A helical minibinder against a Youngiibacter acetyltransferase

An arginine projects from a helix of the target, an acetyltransferase from Youngiibacter, and the starting minibinder gathers aromatic and acidic side chains around it. Every structure and binding effect described here is computed, and none has been measured.

The target sequence, possibly one domain of the enzyme: MDNINVRLADQGDINRIAELFDRLCDRLESGINYPGWKKGVYPDRRTAELYVGKGELHVITVGGRIAGTIVLSNEPEDAYEEVKWRYDWEYDKILVIRTFTVDPEFWGKGLGERLLDHASSFGIINGIKAMRLDVLETNIPAIRLYENSGFEYAGTVDLRLNIPGLKWFRLYEKKI

The starting design, 67 residues long: MSLSPEEEFRRKLEEMKEAIKAGRLPMREALRYYVKASYKAADDPELSEKYDKAFDEVWGELLRELQ

Predicted structure:
Amino acid sequence: MDNINVRLADQGDINRIAELFDRLCDRLESGINYPGWKKGVYPDRRTAELYVGKGELHVITVGGRIAGTIVLSNEPEDAYEEVKWRYDWEYDKILVIRTFTVDPEFWGKGLGERLLDHASSFGIINGIKAMRLDVLETNIPAIRLYENSGFEYAGTVDLRLNIPGLKWFRLYEKKI
Amino acid sequence: MSLSPEEEFRRKLEEMKEAIKAGRLPMREALRYYVKASYKAADDPELSEKYDKAFDEVWGELLRELQ
């Protein structure tokens, strides 16, 4: 079970991506819910439908089974304007990472790092100069992954979600 | 006249749908609006189901536009 590939998802992947999101949300509910996500709300089938339809959702597969996702888009959150980024490129040169998931069955196998490496390579090929993301300030595992992957802290902001417990997010940037 | 929570949700969704079709609003904003509403209705299963149903009607139309 060692063929690992990363590719853009297509319409035929939506059901399996939705199932991955449901399994992930079940696991988060039964343990520590670091990202603060909610089954049936986010991420869910509608998330997959949106980002597959926009051509922005990439999957990592292990032996043909979808084991993780990463969404790469040029669209920031409104609150991103509240920090002074180290680099001052327009967003047509910036990829924003969203919906970065790994199926719990595949945790501990380095798939997150493989997805972030894909994001860098994809960005470079497409003329992107930096990647940006936000992460809930209490999501320590994701913060460690990003920092170990070369992302630099840019500030903490209120993402203006108006959802209890989902207010303060650390913003990160990585020049590529 | 005061609208019920479901009626207000549907009214706002229709406004967003028209703005999205006109290119004035990104489609993800409708999904974000649904997400926020679902969190607010978390302790009210009946309202949550009404929001879910109302959103799926609009969402289906928007997905067809995207494709």

The arginine is the target's R46. In the starting model it meets L31 and Y34 from the binder's second helix, and D52, F55, D56 and W59 from the third. The second helix also reaches the target's acidic E75 and E77, and the loops carrying V41 and I163. Each step alters the baseline, meaning the best design so far, and is compared with it. All changes are to the binder.

Step 1. With R28→W, predicted binding falls sharply. R28, in the second helix, forms a salt bridge with the target's E75 and a hydrogen bond to the backbone of P76, although it also lies near the target's positive R98. Tryptophan only grazes the target's L50 and E77. A new hydrogen bond from the binder's Y34 to the backbone of the target's G40 does not compensate. The likely lesson is that bulk cannot replace charge beside an acidic loop, and the starting design remains the baseline.

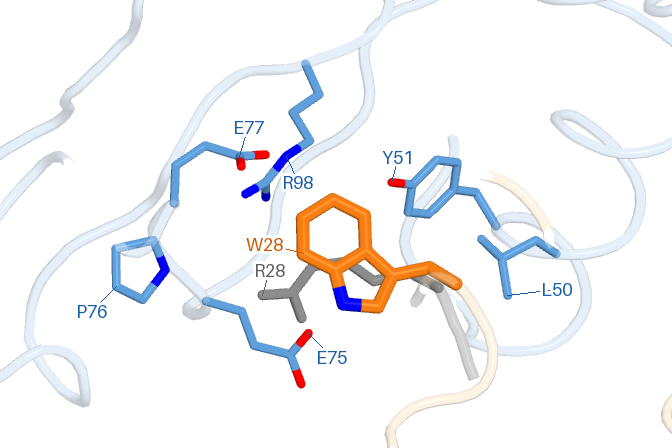
R28→W near the target's L50, E75, P76 and E77, with the old side chain in gray, the new one in orange and target residues in blue. These views use one predicted model apiece and draw its polar contacts as dashes; the text follows the consensus of the predictions, so the two can differ.

Step 2. If Y34→D is built into the binder, the target is expected to find it about as good a partner as before. The tyrosine, on the second helix, lies against the target's R46 and hydrogen-bonds to it, while aspartate forms a salt bridge with the same residue. Charge pairing seems to repay the loss of the ring without adding anything, so the change is not kept.

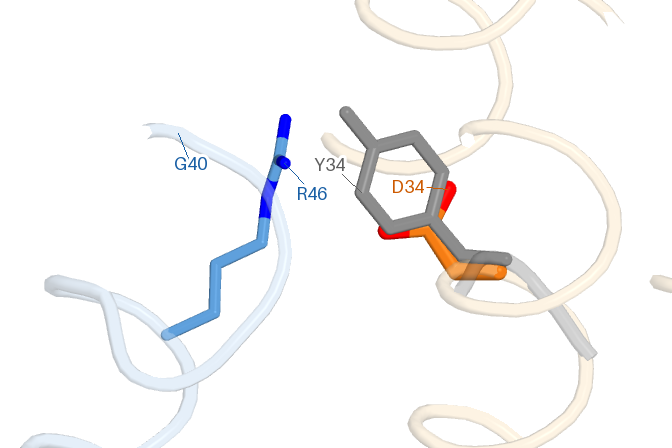
Y34→D with the target's G40 and R46.

Step 3. With Y34→Q + Y39→G applied, modelled binding is greatly reduced, and the binder can no longer be placed reliably on the target. Besides removing the ring beside the target's R46, the pair strips away Y39, which sits farther along the second helix among the target's K38, V41, I163 and L166 and hydrogen-bonds to the backbone of G36. Glycine can fill none of that space and tends to destabilize helices. Step 2 suggests that position 34 is the more forgiving, but neither change is tested alone. Both are dropped.

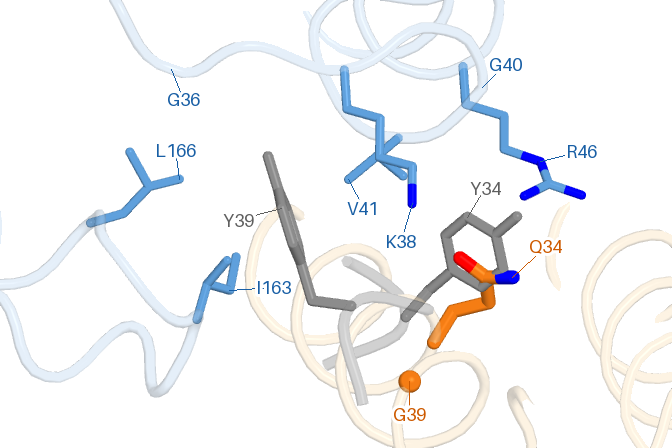
Y34→Q + Y39→G with the target's G36, K38, V41, R46, I163 and L166.

Step 4. When R32→H is applied, the predicted association weakens greatly. R32 extends from the second helix to form a salt bridge with the target's E77, which histidine hardly reaches. Histidine is shorter and mostly uncharged at neutral pH, and either property could account for the loss. The arginine stays.

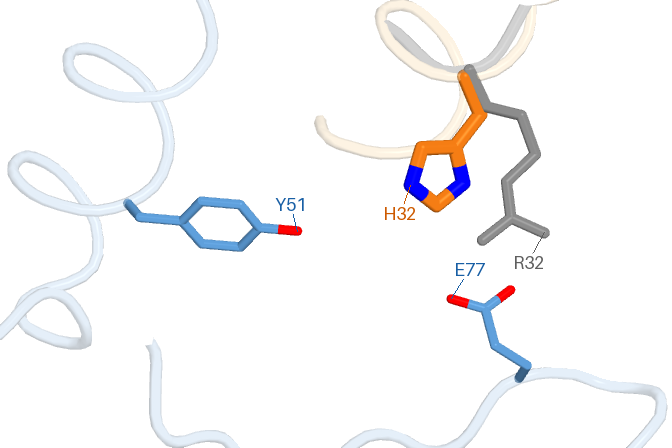
R32→H with the target's Y51 and E77.

Step 5. If Y34→W is tested, it is predicted to come out ahead of the baseline. Tryptophan gives up the tyrosine's hydrogen bond to the target's R46, but still rests against that arginine and now covers the target's V41 too. A broad aromatic face suits a flat guanidinium group, and the added nonpolar contact probably supplies the gain. Together with step 2, this suggests that the tyrosine's hydrogen bond is dispensable. The design with W34 becomes the baseline.

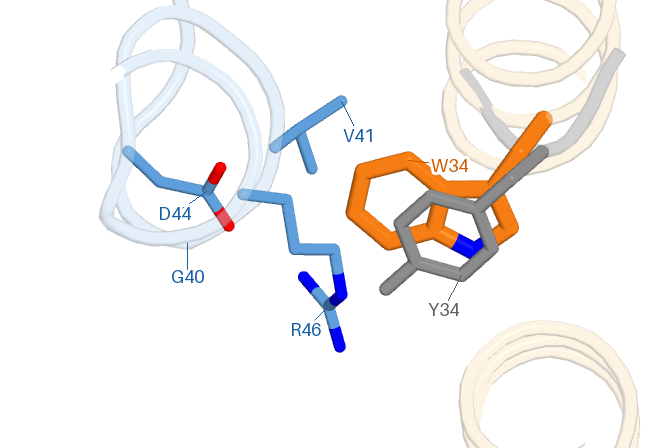
Y34→W with the target's G40, V41, D44 and R46.

Step 6. With R28→L + W59→Y, computed binding drops steeply, and no dependable model of the complex emerges. In the new baseline, R28 pairs with both E75 and E77 of the target, which leucine cannot do. W59, on the third helix, lies across the target's R46 and L50 and hydrogen-bonds to E49, and tyrosine offers a smaller ring with a differently placed donor. Losing the arginine could be enough, given step 1, so the cost of Y59 is unknown. Neither change is carried forward.

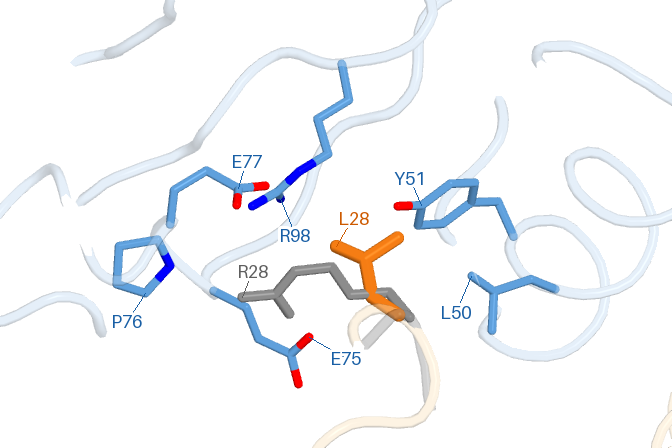
R28→L, laid onto the baseline's pose, with the target's L50, E75, P76, E77 and R98.

Step 7. If Y39→D + Q67→I is introduced, the target is predicted to find the binder a far looser partner. Again the binding position becomes uncertain. Aspartate puts a short, charged group where the tyrosine ring meets the target's V41, I163 and L166. At the binder's C-terminus, Q67 touches the target's G53 and hydrogen-bonds to the backbone of K54, a bond that an isoleucine side chain cannot make. The loss of Y39 is the natural suspect, being shared with step 3, but it is isolated in neither case. The baseline stands.

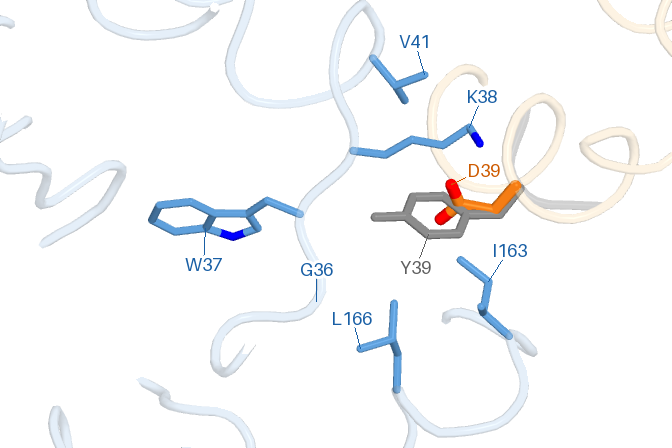
Y39→D, placed on the baseline's pose, with the target's G36, K38, V41, I163 and L166.

Step 8. With F55→D applied, predicted binding is severely reduced. F55, on the third helix, presses its ring against the target's R46, whereas the aspartate variant yields no trustworthy arrangement of the complex. An acid beside an arginine may look attractive, but the binder's D52 and D56 already fill that role. Another would probably crowd like charges together while removing a nonpolar surface, which may also support the binder's fold. F55 is retained.

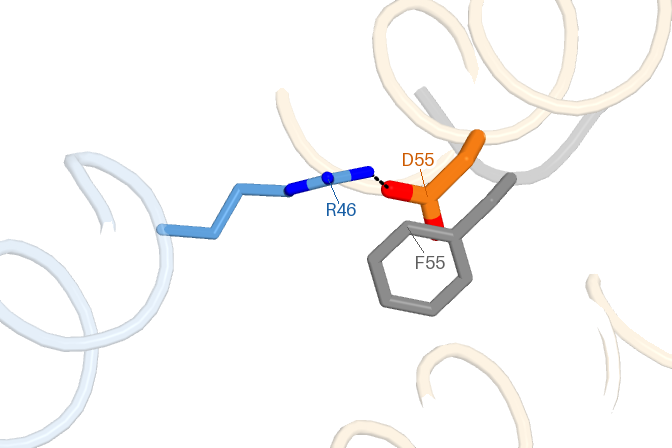
F55→D with the target's R46.

Step 9. When P26→K + R28→M is applied, the modelled interaction weakens. P26, in the loop before the second helix, only brushes the target's E75, and lysine makes a salt bridge there. Methionine settles against the target's L50 but gives up the arginine's bonds to E75, P76 and E77. Nearby, the binder's M27 leaves the target's L50, L31 leaves R46, and R32 loses a hydrogen bond to the backbone of L159 while lying close to the positive R98. A charge supplied from the loop seems an incomplete substitute for R28, and the pair is set aside.

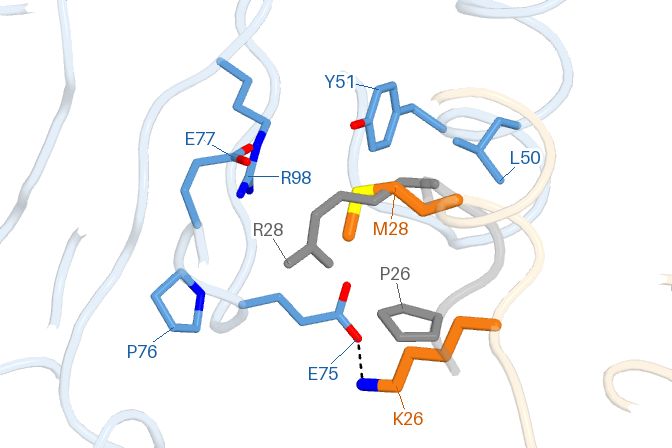
P26→K + R28→M with the target's L50, E75, P76, E77 and R98.

Step 10. If R28→W is tested on the baseline containing W34, it is expected to finish behind. The ring lies against the target's E77, but the salt bridges to E75 and E77 and the hydrogen bond to P76 disappear. The binder's R32 also loses its bond to the target's L159 backbone, and D52 its salt bridge with R46. The penalty is milder than in step 1, yet the same reading applies: touching a glutamate is probably worth less than pairing with its charge. R28 stays.

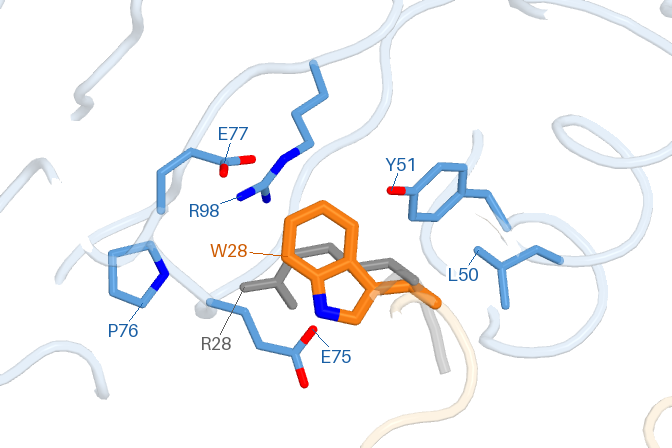
R28→W with the target's L50, E75, P76 and E77.

Step 11. With L31→F, predicted binding goes down a long way. Leucine, on the second helix, rests against the target's R46, and phenylalanine extends this contact to Y42, T47 and L50. Meanwhile the binder's R32 loses its bond to the target's L159 backbone, V35 parts from Y42, and D52 no longer pairs with R46. The larger ring appears to wedge into the interface and displace its neighbors, so a residue can touch more of the target while the whole binder fits less well. The leucine is kept.

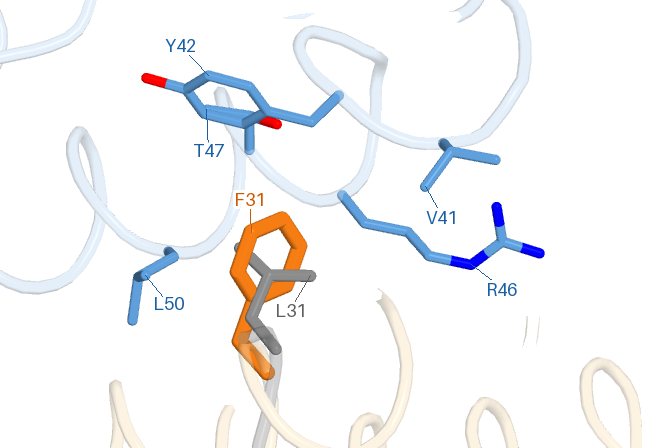
L31→F with the target's Y42, R46, T47 and L50.

Step 12. If S38→D is engineered into the binder, the computed result is a looser partnership. The serine, on the second helix, sits against the target's V41. Aspartate trades this for a salt bridge with the target's K38, while the binder's Y39 loses V41, V35 loses Y42, and R32 loses its bond to the L159 backbone. An ion pair with a flexible lysine is probably poor payment for disturbing this nonpolar patch. The change is discarded.

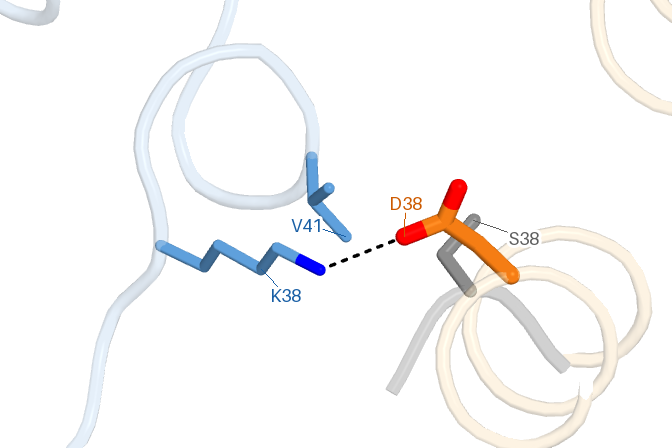
The binder's S38→D with the target's K38 and V41.

Step 13. With R28→H + E29→K applied, binding is predicted to be much reduced. The change at position 29, also in the second helix, looks favorable locally: a glutamate near the target's like-charged E77 becomes a lysine paired with D78. Histidine, however, merely lies against the target's R98 and keeps none of the arginine's bonds to the acidic loop. The binder's W34 gains a hydrogen bond to the target's V41 backbone, but V35 and Y39 slip away from Y42 and V41 respectively. The result fits the other replacements of R28 and leaves the value of K29 alone unknown. Neither is adopted.

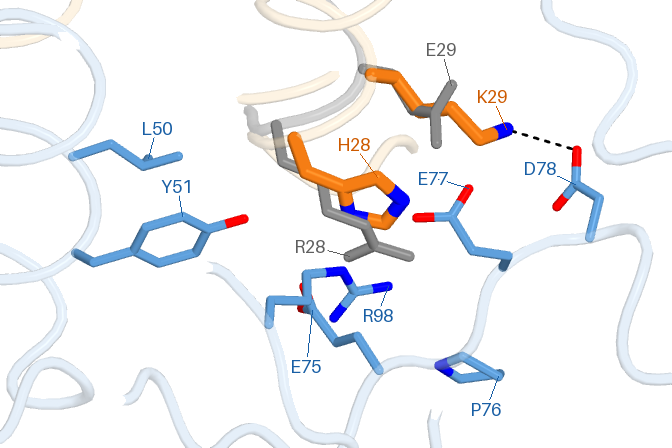
R28→H + E29→K with the target's E75, E77, D78 and R98.

Step 14. When K36→Q + S38→M is applied, the predicted association strengthens. Both positions are on the second helix. In the baseline, K36 simply leans on the target's L161, while glutamine keeps that contact, hydrogen-bonds to the L161 backbone and reaches I163. Methionine meets the target's V41 as serine does, but with a longer, nonpolar side chain. Neutral residues plausibly suit these largely hydrophobic surfaces, consistent with step 12, although the gain cannot be divided between the changes. Both join W34 in the new baseline.

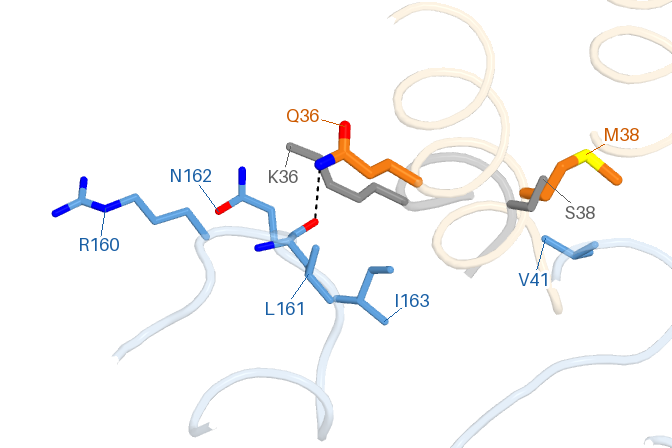
K36→Q + S38→M with the target's V41, L161 and I163.

Step 15. If P26→V + F55→Q is tested, it is predicted to fall far behind the baseline. Valine makes no lasting contact where proline skims the target's E75. Glutamine stays against the target's R46 and adds a hydrogen bond, but the binder's L31 loses that arginine, W59 its bond to E49, and Y39 its bond to the K38 backbone. The binder's Q67 picks up a contact with the target's Q11. As in step 8, a polar group seems a poor replacement for the ring at position 55, though losing the proline may also loosen the loop. Both changes are dropped.

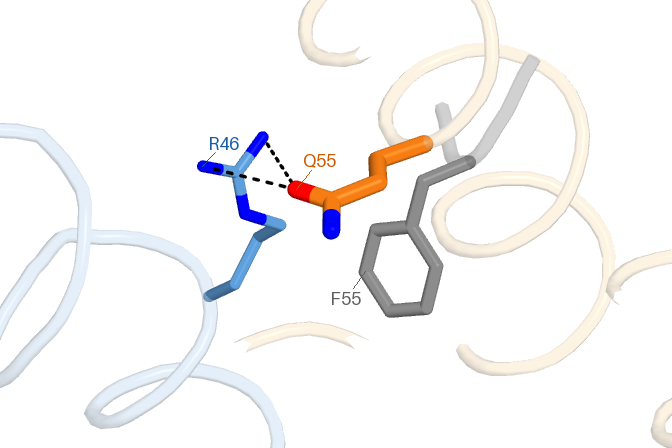
F55→Q with the target's R46.

Step 16. With W34→Y + A42→K, modelled binding goes down. Tyrosine restores the hydrogen bond to the target's R46 but no longer covers V41. Position 42, in the loop after the second helix, scarcely meets the target's K38 as either alanine or lysine. The binder's L31 loses the target's L50 and Y39 its bond to the K38 backbone, while L66 gains contact with G53 and E29 lies near the like-charged E77. The result mirrors step 5 and points to the loss of tryptophan, although the added lysine may contribute. The baseline is unchanged.

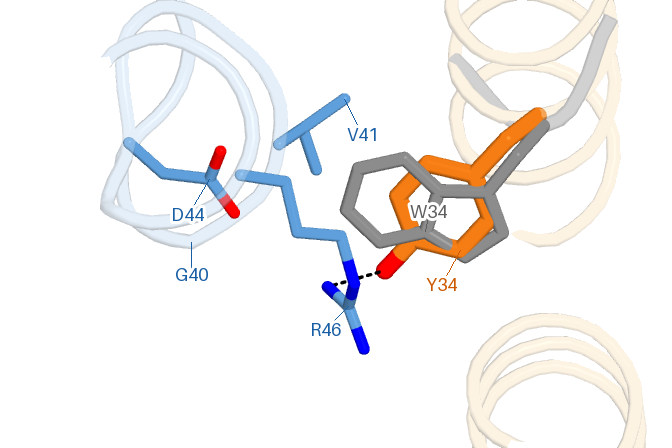
W34→Y with the target's G40, V41, D44 and R46.

The best design is that of step 14, carrying Y34→W + K36→Q + S38→M. It is predicted to bind far better than the starting design, and its interface is modelled with confidence.

Its sequence: MSLSPEEEFRRKLEEMKEAIKAGRLPMREALRYWVQAMYKAADDPELSEKYDKAFDEVWGELLRELQ

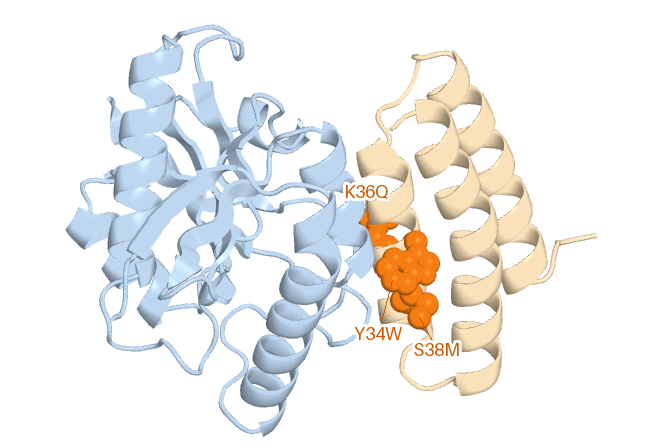
The whole final complex, with the target in pale blue, the binder in pale orange and the side chains that differ from the start as orange spheres.

Around the target's R46, the predictions favor a mainly nonpolar enclosure edged with acid. The binder provides tryptophan at 34, which also covers the target's V41, phenylalanine at 55, and a leucine at 31 that fits better than a larger ring. The binder's W59, D52 and D56 complete the enclosure, though none is tested by itself. At the target's E75 and E77, the predictions favor long, positive side chains, namely the arginines at binder positions 28 and 32. Along the target's V41, L161 and I163, they favor uncharged residues: V35 and Y39 retained, and Q36 and M38 taken as a pair.

The changes to avoid, on these predictions, are replacing either of those arginines, enlarging L31, putting a polar group at 55 or an acid at 38, and, on less direct evidence, removing the ring at 39. A new salt bridge or a broader contact is unlikely to help if it pulls neighboring side chains off the target.